The target was a bacterial type II toxin-antitoxin system HicB family antitoxin, possibly a single domain of it.

Target sequence: MKESARYIKIVEWSDEDESFVGQCPGIIGPCCHGPDEAQVYAELCNIVDEWIEHMKQEGKPLPPPTAGRNVAEKIT

Starting nanobody, numbered sequentially along the chain: EVQLQESGGGLVQAGGSLRLSCAASGSIAGLSSTGWYRQAPGKQREVVAVIYSLGRTFYVDSVKGRFTISRDNAKNTVYLQMNSLKPEDTAVYYCNVRYPGDRDNQEWGKGTLVTVSS

Modelled complex:
Amino acid sequence: MKESARYIKIVEWSDEDESFVGQCPGIIGPCCHGPDEAQVYAELCNIVDEWIEHMKQEGKPLPPPTAGRNVAEKIT
Amino acid sequence: EVQLQESGGGLVQAGGSLRLSCAASGSIAGLSSTGWYRQAPGKQREVVAVIYSLGRTFYVDSVKGRFTISRDNAKNTVYLQMNSLKPEDTAVYYCNVRYPGDRDNQEWGKGTLVTVSS
């Protein structure tokens, strides 16, 4: 299991950008976009993996996990 | 697919500034990200700064507040403004672009040497 799986990823339509936008709270804000929702999610996964690798290379602790069965309570 | 050419490296004294440029042979507007990485002798290549398609930026902690990544989509060029340079910034700096899709779908420049003397 990849460390990136511990972080909730959000892809949603943005009227402002006229595209789907991907972000990963706690790791990186809005960072990728495109017309295909599934492709944006795949790209977001790649970016989060890369970001985590960069943090590890710096010797930084990862942010607290955000994924879990009570995630709706954390964001509402 | 896209060819990358870095420029602006050189020798500079500590506290000085340099501006790196990376000219791309094609459009950078549709890329997933563009960025700068560096490799010092005997070390792994490390990220310095990345700018994503929506303009969100990432900086490694050691350069925050001193380096600024920017891009000019009309000129297909990515910049790294490096201020308050330190000897530990000495490295070969590589431009990178990443296409949407496969994580390995990326291109690297040939690198430009930055030497910061104390």

All structures and effects described here were computed, and none was measured by experiment.

The first variant, R56Y/P100S, edited the binder's CDR2, where Arg56 lay against the target's Ile28–Gly29–Pro30 loop, and CDR3, where Pro100 grazed target Glu43. Predicted binding was greatly improved over the starting design, and this variant became the reference. Tyr56 kept the loop contacts and added a hydrogen bond to the Gly29 backbone, while Ser100 stayed peripheral. An aromatic ring plausibly suited this nonpolar loop, though the two edits were not separated.

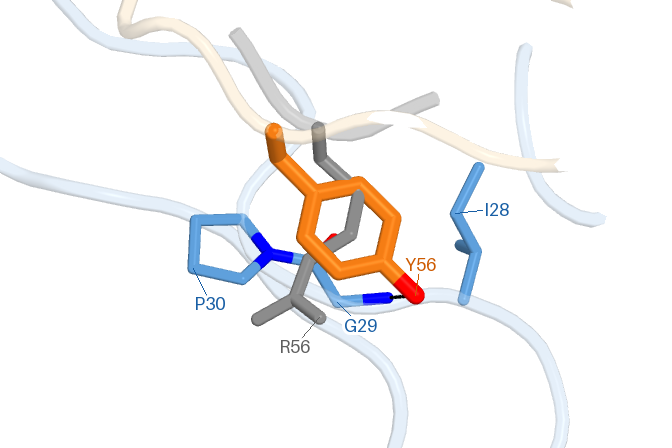
R56Y beside target Ile28, Gly29 and Pro30, with the old side chain gray, the new one orange and target residues blue. Throughout, dashed lines are the polar contacts of just the one model drawn; only those that persist from model to model count as bonds in the text.

Y52V/D102H replaced CDR2 Tyr52, which touched target Ile28 and Cys31 and hydrogen-bonded to Trp51, and CDR3 Asp102, which brushed Glu43 and Asn46. Predicted recognition of the target deteriorated, so the reference stood. His102 rested on Asn46, but Val52 retained only Cys31, probably being too short to span the site.

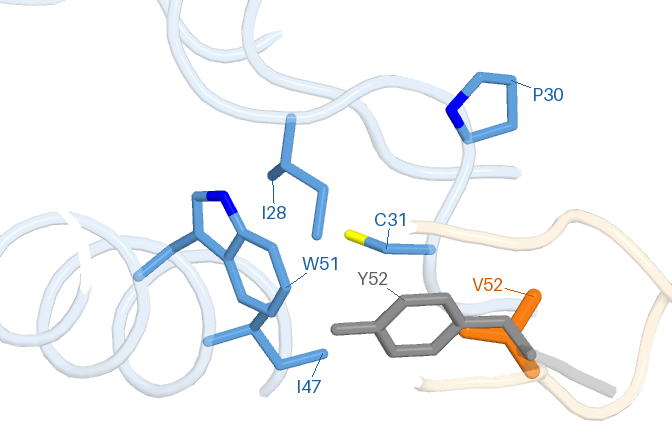
Y52V near target Ile28, Cys31 and Trp51.

F58Y/Y99R changed CDR2 Phe58, which leaned on target Trp51, and CDR3 Tyr99, which had no lasting target contact. Predicted affinity went up, and both edits entered the reference. Tyr58 reached the target's Ile28–Pro30 loop and hydrogen-bonded to the Gly29 and Pro30 backbone, while binder Tyr56 lost part of its hold there. Arg99 made no persistent contact, so the new hydroxyl was the likelier contributor.

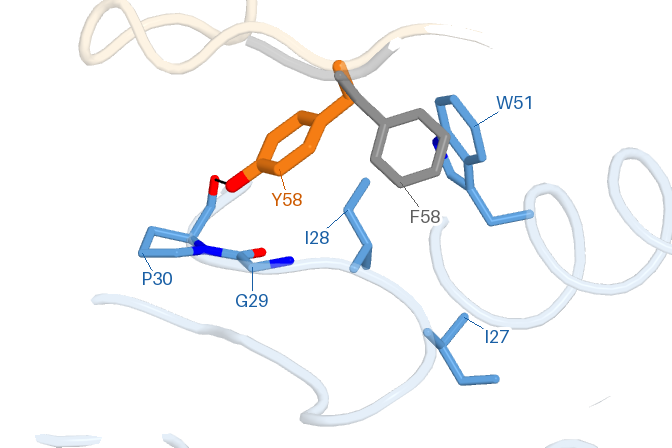
F58Y beside target Ile28, Gly29, Pro30 and Trp51.

Y58N alone then replaced that tyrosine, with its contacts to the target's loop and Trp51. The model expected improved binding, and Asn58 was carried forward. It touched only Ile28 and Trp51, but binder Tyr56 recovered its contacts with Ile28 and Gly29, including the backbone hydrogen bond. The two tyrosines had apparently competed for one loop, and a smaller neighbor let Tyr56 settle.

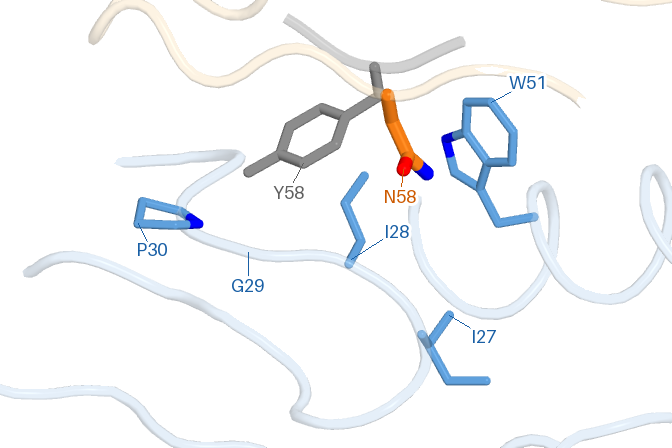
Y58N between the target's Ile27–Pro30 loop and Trp51.

Y52W/N58Y enlarged binder Tyr52, which now touched target Ile28, Cys31, Ile47 and Trp51, and Asn58, which touched Ile28 and Trp51. The modeled complex was destabilized relative to the reference. Trp52 hydrogen-bonded to the Cys31 backbone, but lost Ile47 and the hydrogen bond to Trp51. Tyr58 bonded to target Glu58, which lost its backbone bonds from framework Asp61 and Ser62. Undoing the favorable Y58N edit may have explained much of the decline.

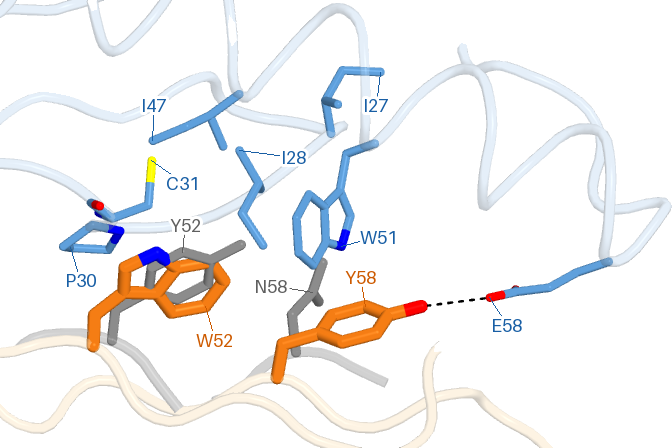
Y52W/N58Y among target Ile28, Cys31, Ile47, Trp51 and Glu58.

N58L/G101A altered binder Asn58, next to target Ile28 and Trp51, and CDR3 Gly101, whose backbone hydrogen-bonded to Glu43. Binding was predicted to be weaker than the reference's. Both new residues kept those contacts, and Ala101 added Asn46. Elsewhere, a bond from binder Ser62 to Glu58 and the packing of Arg103 against Glu50 were lost, but the contacts offered no clear explanation.

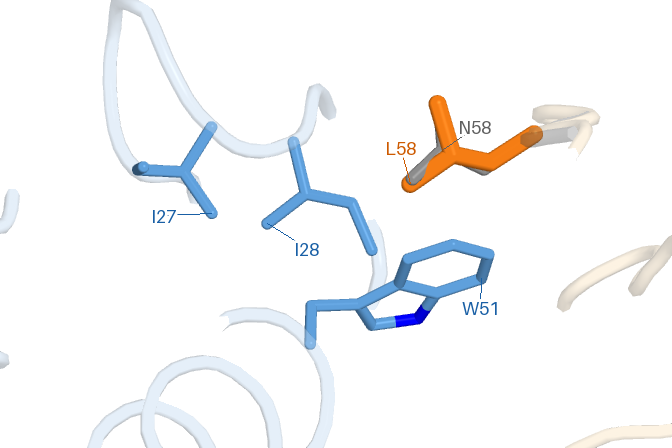
N58L near target Ile27, Ile28 and Trp51.

Y52S removed the binder ring that met target Ile28, Cys31 and Ile47 and hydrogen-bonded to Trp51. Predicted recognition deteriorated sharply. Ser52 bonded to target His33 instead, and the nanobody shifted its pose, with Leu54 leaving target Val21 and Tyr56 leaving Ile28. Since this was a lone edit, it was good evidence that Tyr52 anchored the modeled interface.

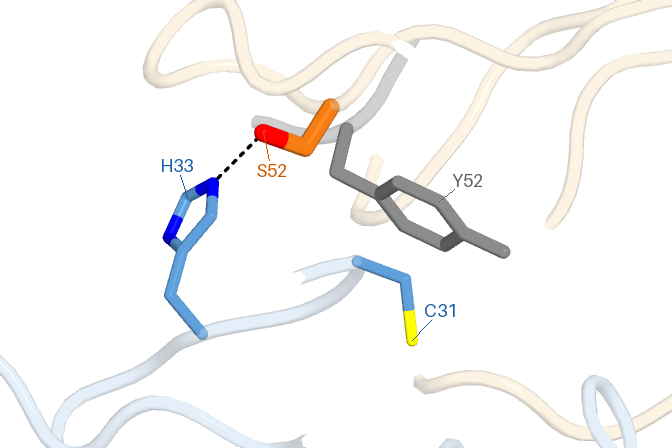
Y52S near target Cys31 and His33, with the old binder laid onto the new pose.

T34M/R99P edited CDR1 Thr34 and CDR3 Arg99, neither in regular contact with the target. Predicted affinity held about steady, and the reference was kept. The replacements did not engage the target either, suggesting that these side chains mattered little, and that Y99R had been a passenger in the earlier gain.

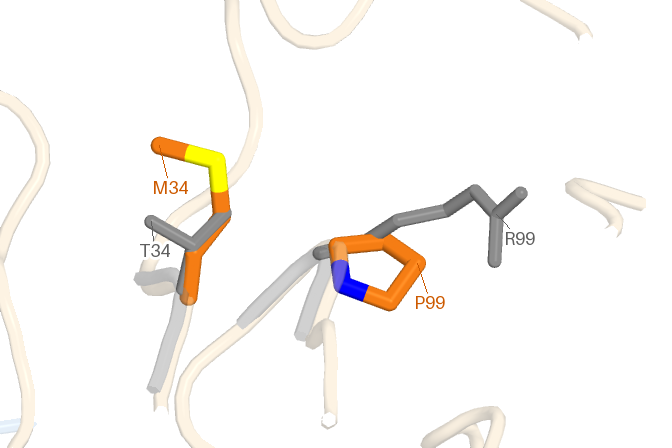
T34M/R99P, with no target residue close enough to be drawn.

Y56S/Y59W changed CDR2 Tyr56, which covered the target's Ile28–Pro30 loop and bonded to Gly29, and Tyr59, which only skimmed Trp51. The model expected diminished binding. Ser56 touched only Pro30, hydrogen-bonding to its backbone, and Trp59 remained marginal. Reduced coverage of the loop was a likely cost, although Trp59 could also have contributed.

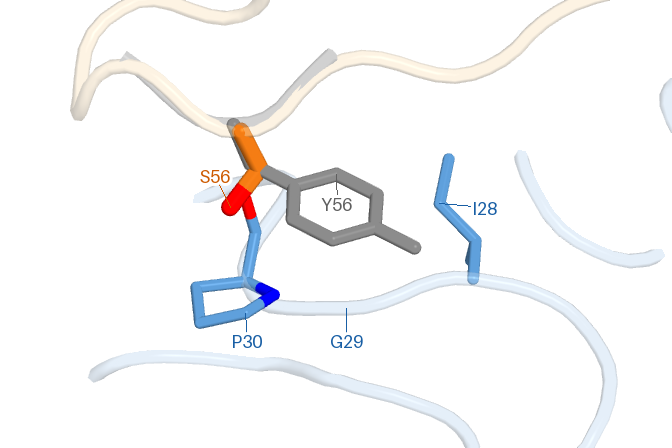
Y56S beside target Ile28, Gly29 and Pro30.

Y56N/R98H replaced the same loop-covering tyrosine and CDR3 Arg98, which formed a salt bridge with target Glu50. The modeled complex was strongly destabilized. Asn56 bonded to the Pro30 backbone but missed Ile28, His98 made no lasting contact, and binder Arg103 lost both Glu50 and its salt bridge to Glu53. Histidine, shorter and mostly uncharged, was probably a poor partner for this acidic helix.

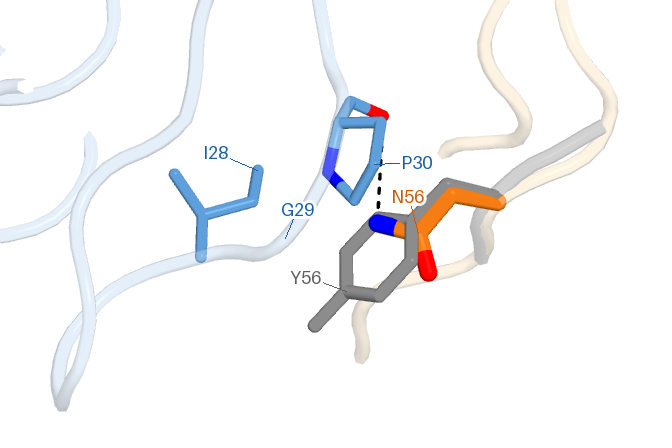
Y56N beside target Ile28, Gly29 and Pro30.

L54F/R98N edited CDR2 Leu54, which sat against target Asp17, Val21 and His33, along with Arg98, the partner of target Glu50. Predicted binding was much weaker than the reference's. Phe54 kept the leucine's contacts, whereas Asn98 had no stable partner and the bridge from binder Arg103 to Glu53 vanished again. That pointed to the lost charge pairs, without clearing Phe54.

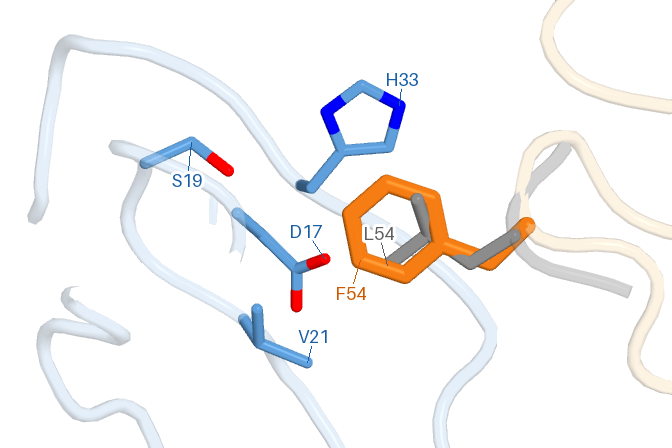
L54F near target Asp17, Ser19, Val21 and His33.

Y56V/N58T put β-branched residues in place of binder Tyr56, on the target's Ile28–Pro30 loop, and Asn58, against Ile28 and Trp51. Recognition was predicted to deteriorate greatly. Val56 kept Gly29 and Pro30 without the hydrogen bond, and Thr58 kept only Trp51. Neither reached Ile28, so this hydrophobic side chain was probably left poorly covered.

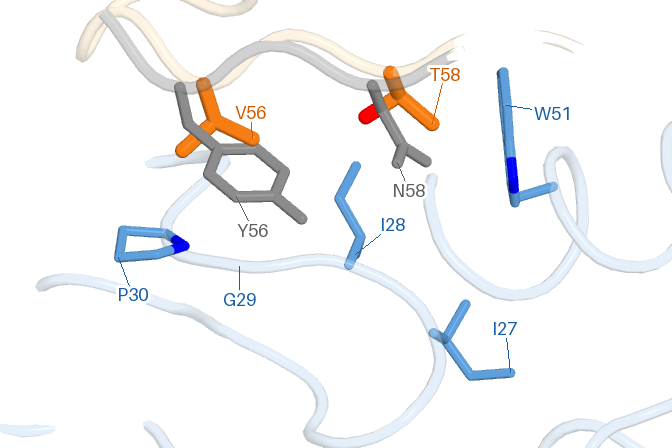
Y56V/N58T near the target's Ile27–Pro30 loop and Trp51.

Y59W/S100P changed two peripheral binder residues, Tyr59 near target Trp51 and Ser100 near Glu43. Predicted affinity went down. Trp59 still only skimmed Trp51, the restored Pro100 had no regular contact, and binder Arg103 lost its bridge to Glu53. Proline may have constrained CDR3 unfavorably, but Trp59 had appeared in another weakened variant, so the cause stayed open.

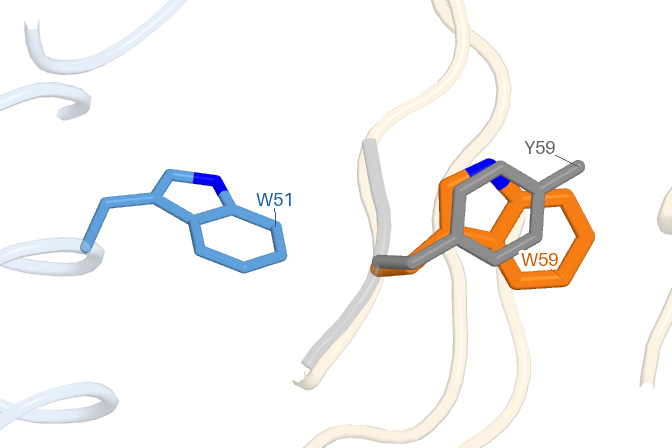
Y59W near target Trp51.

N58D/R98T replaced binder Asn58, against target Ile28 and Trp51, and Arg98, paired with Glu50. The model expected greatly diminished binding. Asp58 lost Ile28, Thr98 made no persistent contact, and binder Arg103 again came away from Glu50 and Glu53. Both edits made the binder more negative, which likely suited this glutamate-rich surface poorly.

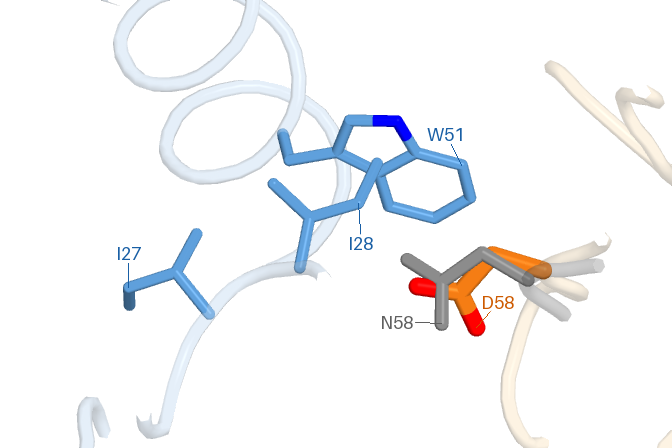
N58D near target Ile27, Ile28 and Trp51.

L54I/R103G altered binder Leu54, against target Asp17, Val21 and His33, and CDR3 Arg103, which lay along Glu50 and formed a salt bridge with Glu53. The modeled complex was destabilized. Ile54 kept its neighbors and added Cys31, while Gly103 no longer engaged the target, making the missing arginine the more probable cause.

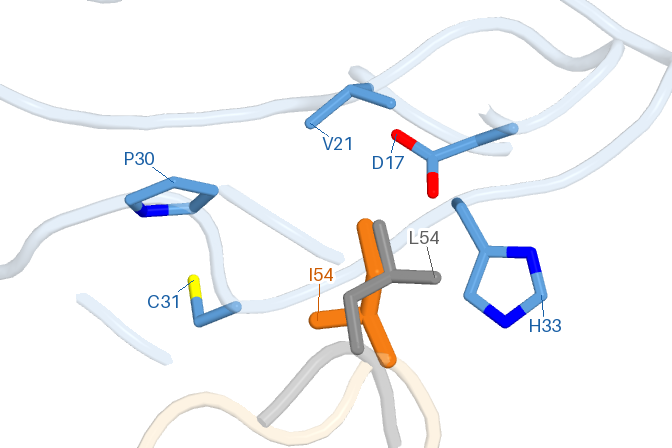
L54I near target Asp17, Val21, Cys31 and His33.

V50S/N58F edited CDR2 Val50, which rested on target Trp51, and Asn58, which touched Trp51 and Ile28. Predicted binding was far weaker than the reference's. Ser50 merely grazed His54, and Phe58 exchanged Ile28 for His54. Framework Val47 also lost Trp51, and Tyr56 its bond to Gly29. Removing a nonpolar contact with Trp51 and returning bulk to position 58 may both have hurt.

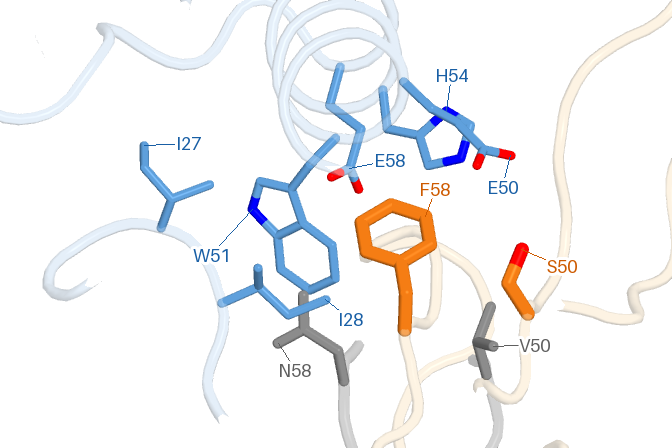
V50S/N58F near target Ile28, Trp51 and His54.

The best design overall was the reference established by Y58N. It differed from the start by R56Y/F58N/Y99R/P100S and was predicted to bind far better, with a confidently modeled interface.

Final sequence: EVQLQESGGGLVQAGGSLRLSCAASGSIAGLSSTGWYRQAPGKQREVVAVIYSLGYTNYVDSVKGRFTISRDNAKNTVYLQMNSLKPEDTAVYYCNVRRSGDRDNQEWGKGTLVTVSS

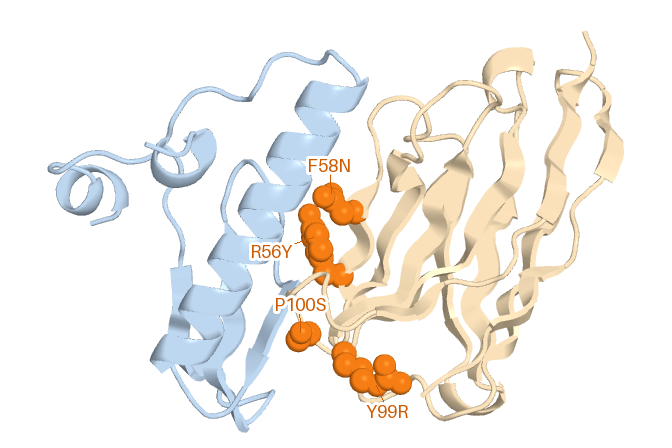
The final complex, with the target pale blue, the binder pale orange and side chains changed from the start as orange spheres.

The predictions favored a binder whose CDR2 covered the target's Ile28–Cys31 stretch and Trp51. That called for tyrosine at 52 to bridge Ile28, Cys31, Ile47 and Trp51, tyrosine at 56 to lie on the loop and bond to its backbone, and a compact, neutral asparagine at 58 beside them. Nonpolar binder residues completed the patch, with Val47 and Val50 on Trp51 and Leu54 on Val21 and His33. In CDR3, the predictions favored arginines at 98 and 103, facing target Glu50 and Glu53. Binder positions 34 and 99 appeared tolerant.

The models argued against shrinking either tyrosine, crowding position 58 with a ring, or removing either of those arginines, and every variant lacking Arg98 fared far worse. Most of this evidence came from paired edits, so the firmest predictions were to keep Tyr52 and to prefer asparagine over tyrosine at 58.